# Reshaping a nanobody against the toxin RelE

The surface at issue is a mostly helical patch on RelE, an addiction module toxin from Aliivibrio. It mixes hydrophobic side chains, including a tryptophan, a proline and leucines, with polar and charged ones.

Target sequence: MNDYEFFIRINDAILLEFDVFKPWEKTLLLSVQNQLMDRFPLSDPQRELLTKILDKKRPKKKKKRTI

Starting nanobody: EVQLVESGGGVVQPGGSLRLSCAASGFTFRNYFMEWVRQAPGKGPEWVSSIDPEGDITLYADSVKGRFTISRDNSKNTLYLQMNSLRPEDTALYYCARGTGGGGGLGTPLPKYSSQGTLVTVSS

Structure prediction before any mutation:
């Protein structure tokens, strides 16, 4: 997957599914989005991390309950 | 206040091993991506390894892959770095930091040193 394809997936994740990500995952997605908008290429470690985050199966909207 | 205290550094011969620890307090440790960063004499900071909040995802700089293992124990608020097959170029001040999951090589700003670090010297 090239950087353009990652950019499309990241944009879709932010626009359409952002609520399913954990707070640290949200921060990562926004940071990498900015990196790609600034035309800095993804490193191989970044590609590995993003693949794991984006391919992770997630239940539809989990609500945390506080007792 | 956030506190990160590293330990376990020392002097070892090439091929040796060390295990670093980082004790965390002042924040909810299990919610944060944690990282190891090192700084060799006369050089800028270099990202070494990262681990996600749950310990499921680990990342390594190419220079340390296969030799270093990052781990965490969220019940003890502690981060670890097992360093095997040490080389002279691994000589550096090692410190832990809260990360954003991207590592230093991903253009994310590393937080300022939150601690003194622990010195690792690999020399014959």
């Amino acid at each position: 997957m090239n950087d353009y394809e990652f950019f499309i997936r990241i944009n879709d994740a932010i626009l359409l599914e952002f609520d399913v990500f954990k707070p640290w995952e949200k921060t990562l997605l926004l940071s990498v989005q900015n990196q790609l908008m600034d035309r800095f290429p993804l490193s191989d470690p970044q590609r590995e991390l993003l693949t794991k985050i984006l391919d992770k199966k997630r239940p539809k909207k989990k609500k945390k309950r506080t007792i | 206040e956030v506190q990160l205290v590293e330990s376990g550094g020392g002097v070892v011969q090439p091929g040796g091993s060390l295990r670093l620890s980082c004790a965390a307090s002042g924040f909810t440790f299990r919610n944060y991506f944690m990282e190891w960063v090192r700084q060799a004499p006369g050089k800028g900071p270099e990202w070494v390894s990262s681990i996600d909040p749950e310990g499921d995802i680990t990342l390594y700089a190419d220079s340390v892959k296969g030799r270093f293992t990052i781990s965490r124990d969220n019940s003890k608020n502690t981060l670890y770095l097992q360093m095997n097959s040490l080389r002279p170029e691994d000589t550096a001040l090692y410190y832990c930091a809260r990360g954003t999951g991207g590592g230093g090589g991903l253009g994310t700003p590393l937080p300022k040193y939150s601690s003194q670090g622990t010195l690792v010297t690999v020399s014959s």

All structures and effects on binding here are computed estimates, and none has been tested at the bench. Residues are numbered sequentially along each chain, without an antibody numbering scheme. Each variant is built on the current lead, the best design up to that point, and compared with it.

## P53F, L59R and T108Y

The binder's P53 and L59, both in CDR2, give way to larger side chains, as does T108. The starting design has no reliable placement on RelE, so the old residues have no assignable partners.

Against the current lead, this variant is predicted to lose on binding. It also lacks a reliable placement, leaving no contacts to explain the loss.

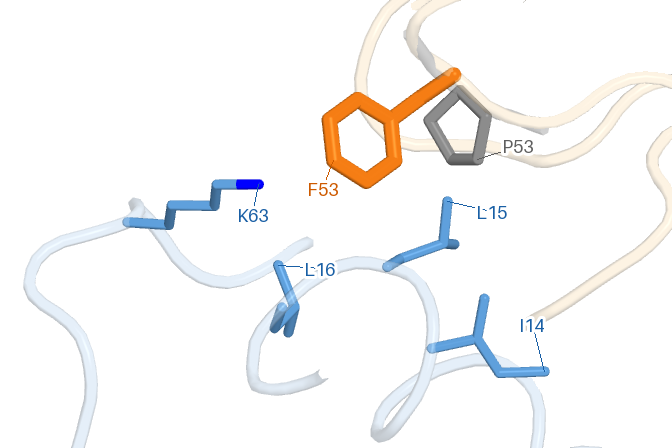
P53F near target I14, L15, L16 and K63, with the old binder laid onto the new pose, the old side chain gray, the new one orange and target residues blue. The close-ups each come from a single predicted structure, whose polar contacts are dashed; the description keeps to bonds found in a majority of the models.

## E54W and G105I

Hydrophobic residues replace the binder's E54 in CDR2 and G105 in a glycine-rich stretch, neither with a known partner.

Taken together, they appear to disfavor binding in the model. The pose remains uncertain, so this extra hydrophobic surface is not enough to define an interface.

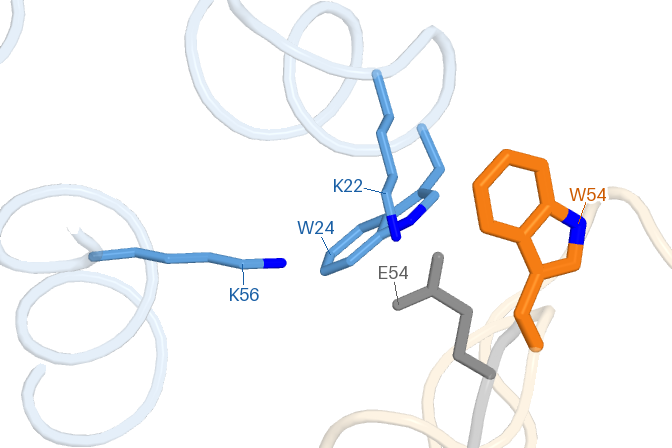
E54W with target K22, W24 and K56.

## T58E, L59V and G102S

The binder's T58 becomes acidic, L59 shortens and G102 gains a small polar side chain. Again, no earlier contacts can be assigned.

The predicted effect on binding is about nil. No dependable pose emerges, and the starting design remains the current lead.

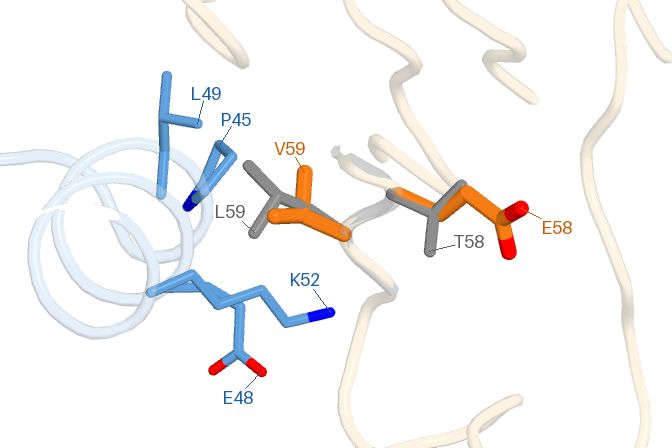
L59V and T58E with target P45, E48, L49 and K52, the old binder overlaid on the new pose.

## N31F and L106T

The binder's N31 in CDR1 turns aromatic, while L106 becomes smaller and more polar. Neither has an established contact.

On the target, the pair is modeled as a probable wash. Placement is still unresolved, and neither substitution is kept.

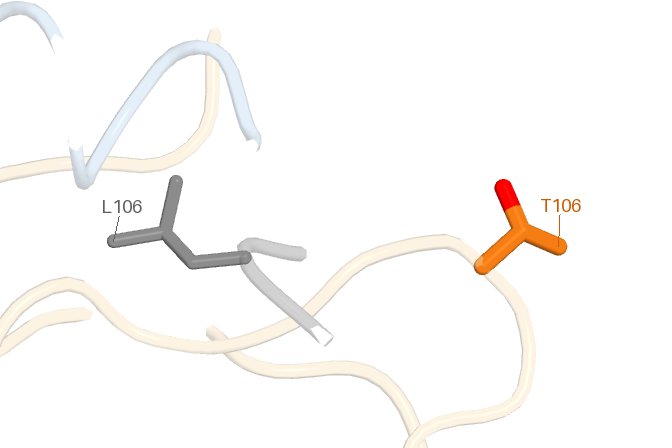
L106T, with the old binder overlaid on the new pose and no target residue close enough to draw.

## G102S and G104L

Two binder glycines without known partners acquire side chains, one polar and one hydrophobic.

For this pair, the predicted binding verdict is favorable, and the variant becomes the current lead. A credible pose appears. Binder S102 hydrogen-bonds to target S31 and makes a backbone hydrogen bond with Q46. Binder L104 rests against target P45 and L49 and makes a backbone hydrogen bond with S43.

Leucine plausibly supplies a hydrophobic anchor, and having fewer glycines may lower the cost of ordering this stretch. G102S brought no gain in its earlier combination, but neither substitution is tested alone, so they share the credit.

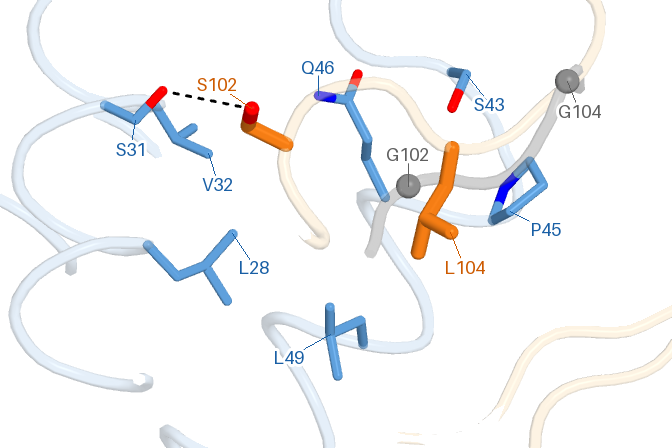
G104L and G102S with target S31, S43, P45, Q46 and L49, the old binder overlaid on the new pose.

## G101K and L106V

Binder G101 only grazes target L28, Q46 and L49, and binder L106 has no persistent contact.

Against the current lead, the pair is predicted to win on binding by a wide margin, and both substitutions are carried forward. The pose shifts. Binder V106 sits against target P45 and Q46, while K101 just brushes target W24. Binder D56 gains a salt bridge to target K56, and S102 settles against target T27 and L28. In exchange, binder I57 leaves target L49, and L104 gives up target S43 and P45.

Compact valine may suit the surface around that proline. Lysine contributes little direct contact, so any benefit from it may come through backbone shape.

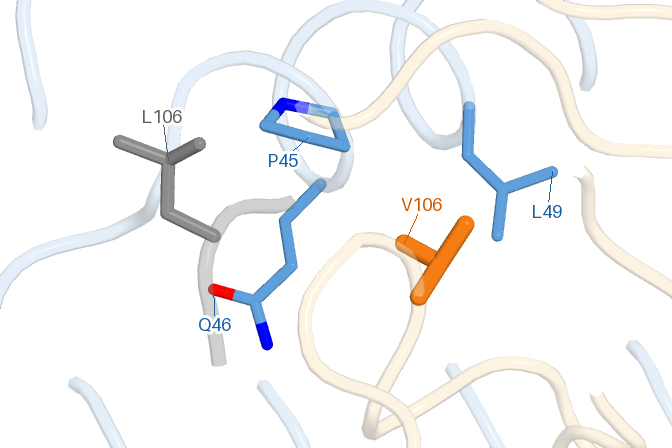
L106V with target P45, Q46 and L49, the old binder overlaid on the new pose.

## I57V and L59I

Binder I57 lies against target W24 and K52, and binder L59 against target E48, L49 and K52. One loses a carbon, and the other moves its branch point.

Together, these substitutions appear to strongly disfavor modeled binding. Both positions keep their partners, with V57 adding target L49 and I59 adding P45. Binder D52 and E54 also form new interactions with target W24. However, binder D56 loses its salt bridge to target K56, and S102 and L104 both lose their packing against target L28.

Even conservative substitutions can apparently disturb distant parts of an interface, at a cost that new local contacts do not repay.

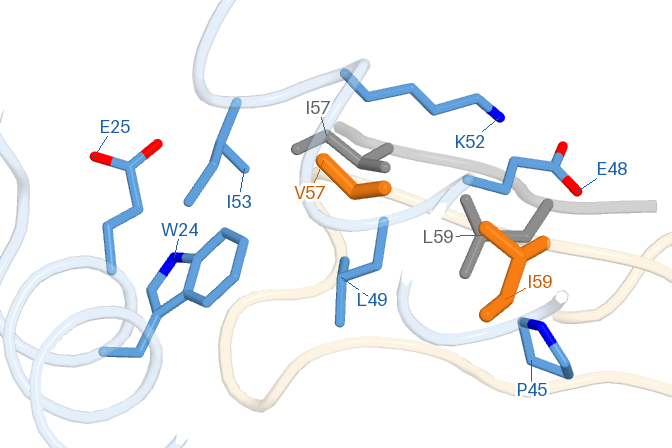
L59I and I57V with target W24, P45, E48, L49 and K52.

## L104G and V106L

Both positions revert to their starting residues. Binder L104 currently covers target L28 and S31 and makes a backbone hydrogen bond with Q46, while V106 meets target P45 and Q46.

The predicted effect on binding is strongly unfavorable, and the pose becomes unreliable. Glycine removes a likely anchor, and leucine may fit less well than valine, though an earlier lead held a pose with L106.

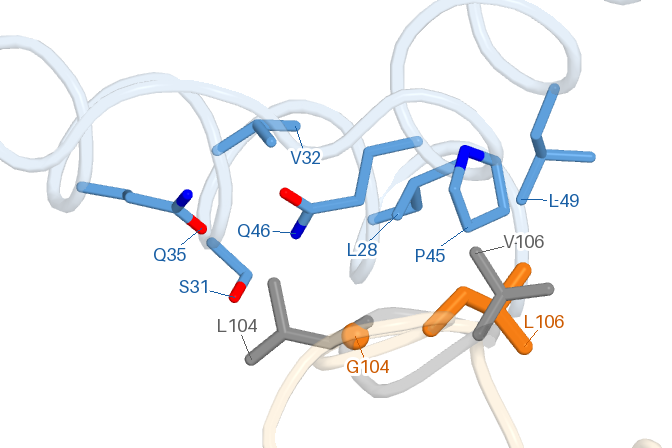
V106L and L104G with target L28, S31, P45 and Q46.

## E54D and K101P

Binder E54 forms a salt bridge with target K22, and binder K101 lightly touches target W24.

On the target, the prediction is a probable large impairment. D54 keeps the salt bridge and adds a hydrogen bond to target W24. P101 lies against target L28 and S31, with a backbone hydrogen bond to Q46. The pose shifts, restoring some earlier contacts but separating binder D56, L59 and S102 from target K56, K52 and T27, respectively.

Rigid proline or the shorter acid may steer the binder into a poorer arrangement.

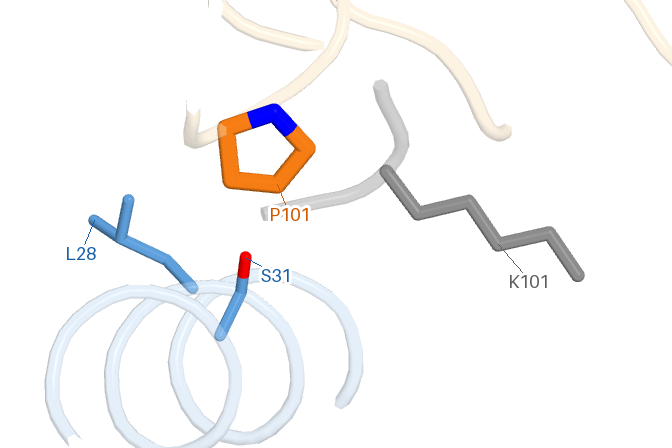
K101P with target L28 and S31, the old binder overlaid on the new pose.

## I57G and V106Q

Binder I57, which contacts target W24 and K52, loses its side chain. Binder V106, against target P45 and Q46, becomes longer and polar.

Here the computed binding verdict is strongly unfavorable, with no trustworthy pose. Removing hydrophobic packing from two parts of the interface at once is a likely cause.

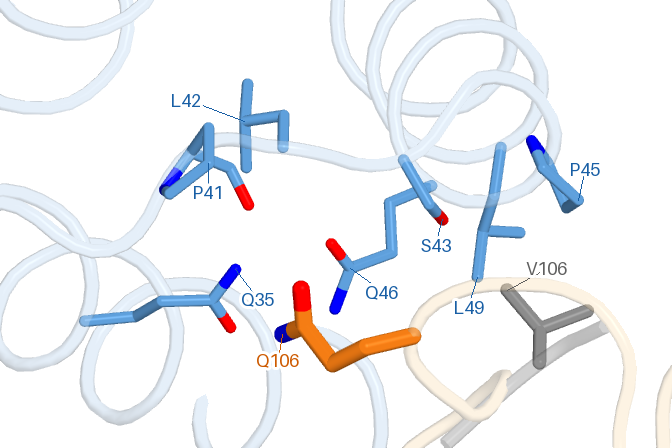
V106Q with target S43, P45, Q46 and L49, the variant overlaid on the earlier design's pose.

## F33P, D52R and G107A

Binder F33 in CDR1 rests on target W24 and L49, and binder D52 also adjoins W24. Binder G107 skims target P45.

Against the current lead, this variant is expected to lose heavily on binding. It cannot be placed reliably. Proline removes an aromatic partner for the tryptophan, and arginine brings bulk and positive charge toward a lysine-bearing surface. Either could be responsible, and alanine may contribute.

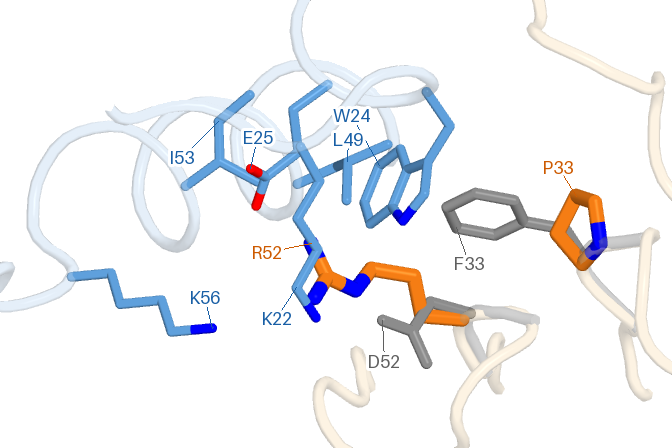
F33P and D52R with target K22, W24, L49 and K56, the variant overlaid on the earlier design's pose.

## D56N, L104W and G107D

Binder D56 forms salt bridges with target K22 and K56. Binder L104 engages target L28, S31 and Q46, while G107 is at the edge of target P45.

As a set, these substitutions appear to sharply disfavor predicted binding, and no clear pose survives. Neutral asparagine cannot form salt bridges, and tryptophan may be too large for leucine's place. The new aspartate's role cannot be separated from theirs.

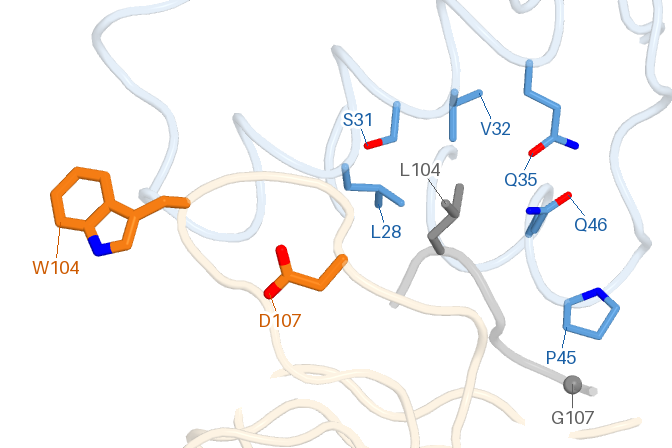
L104W and G107D with target L28, S31, P45 and Q46, the variant overlaid on the earlier design's pose.

## D56E and I57K

Binder D56, paired with target K22 and K56, lengthens but stays acidic. Binder I57, against target W24 and K52, becomes positively charged.

The computed effect on binding is strongly unfavorable, and the placement becomes uncertain. The new lysine may be repelled by the target's lysines, so this variant does not show whether glutamate alone would be tolerated.

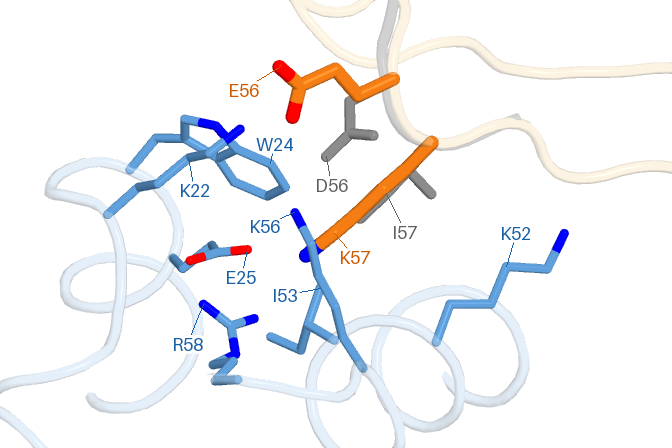
I57K and D56E with target K22, W24, K52 and K56, the variant overlaid on the earlier design's pose.

## G105N, P109V and L110N

None of these three binder residues makes lasting contact with RelE.

On the target, the trio is modeled as a probable improvement, and it becomes the current lead. The new residues make no lasting contact either. Elsewhere, binder E54 now packs against target K22, and binder I57 regains target L49.

The effect seems indirect, perhaps through the conformations this stretch prefers, but the contacts do not establish a mechanism.

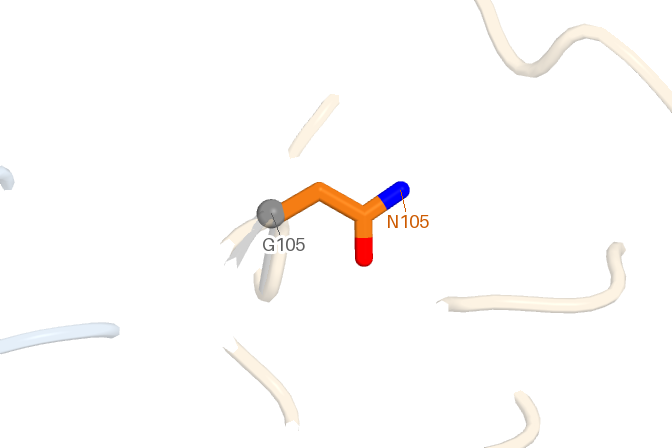
G105N, with no target residue close enough to draw.

## P53D and T58Y

Binder P53 leans on target W24, and binder T58 makes a backbone hydrogen bond with target K52.

For these two, the predicted binding verdict is unfavorable. D53 hardly reaches the tryptophan, and Y58 loses the hydrogen bond, only grazing target E48 and K52. Binder E54 loses its packing against target K22, and D56 its salt bridge to target K56. The original pair may help hold CDR2 in a shape that presents both acids well.

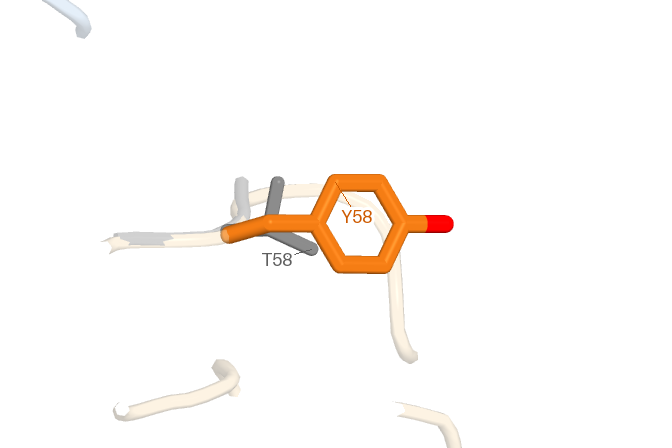
T58Y, with no target residue near enough to be shown.

## D52T, I57N and G107L

Binder D52 contacts target W24, and I57 spans target W24, L49 and K52. Binder G107 has only a glancing contact with target P45.

Against the current lead, the variant is predicted to lose substantially on binding. T52 reaches target W24 and L49, but N57 retains only L49, and L107 finds no stable partner. Binder E54 and D56 gain contacts with the tryptophan while losing, respectively, the K22 packing and the K56 salt bridge. Binder L59 also leaves target K52.

A polar residue at position 57 may weaken the hydrophobic cluster, although its effect is not isolated.

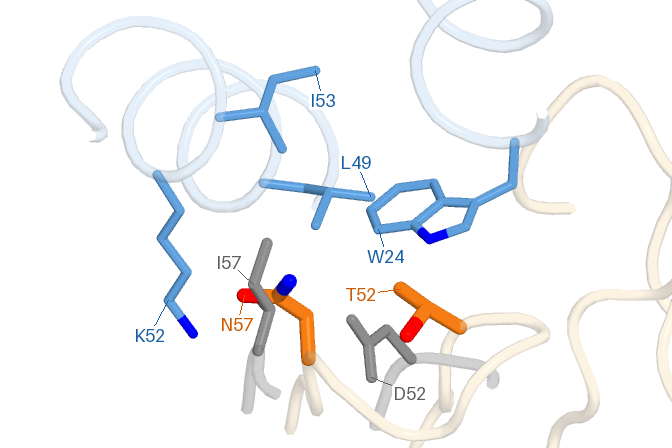
I57N and D52T with target W24, L49, K52 and I53.

## T58W, S102L and V106Y

Three binder residues grow larger. T58 has its backbone hydrogen bond with target K52, S102 fits against target T27 and L28, and V106 against target P45 and Q46.

In combination, they appear to strongly disfavor binding in the model. No dependable pose remains. Crowding at closely fitted positions is a reasonable inference, though there are no contacts to confirm it.

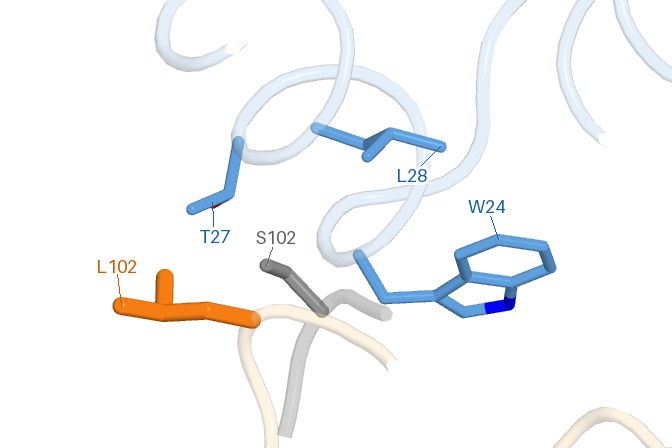
S102L with target W24, T27 and L28.

## The resulting design

The best design overall carries G101K, G102S, G104L, G105N, L106V, P109V and L110N. It is predicted to bind far better than the start, with a confidently modeled interface.

Final sequence: EVQLVESGGGVVQPGGSLRLSCAASGFTFRNYFMEWVRQAPGKGPEWVSSIDPEGDITLYADSVKGRFTISRDNSKNTLYLQMNSLRPEDTALYYCARGTKSGLNVGTVNPKYSSQGTLVTVSS

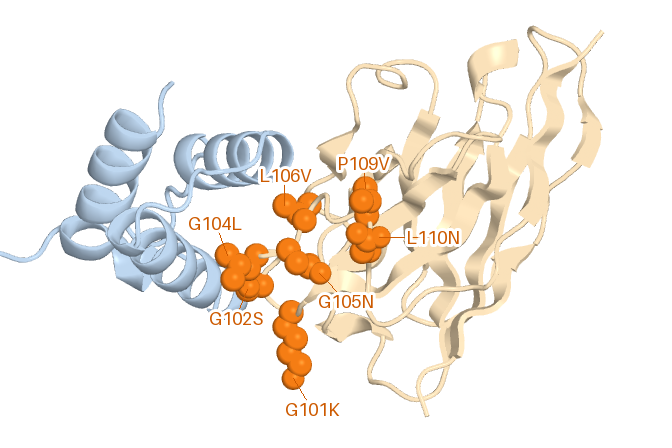
The whole final complex, with the target pale blue, the binder pale orange and side chains that differ from the start as orange spheres.

## What RelE wants from a binder

The predictions favor close, largely hydrophobic packing around target W24 and L49. The binder supplies it with aromatic F33, rigid P53 and aliphatic I57 and L59, with D52 also against the tryptophan. Exact shape seems to matter, since even the conservative pair of substitutions at 57 and 59 fares much worse.

Around this cluster, they favor complementary charges: binder E54 and D56 facing target K22, D56 also reaching target K56, and binder K65 facing target E48. The K56 salt bridge arrives with the large predicted gain and is missing from every later losing variant that retains a pose. Binder T58 adds a backbone hydrogen bond with target K52.

Across the rest of the patch, the preferred binder has a small residue at 102 against target T27 and L28, leucine at 104 over target L28 and S31, and compact valine at 106, which joins framework W47 on target P45. Nearby positions without direct contacts are also worth varying.

The predictions argue against stripping hydrophobic side chains from binder positions 33, 57 and 104, adding positive charge near the target's lysines, or enlarging 102, 104 and 106. Because every variant combines substitutions, these preferences remain inferences about individual positions.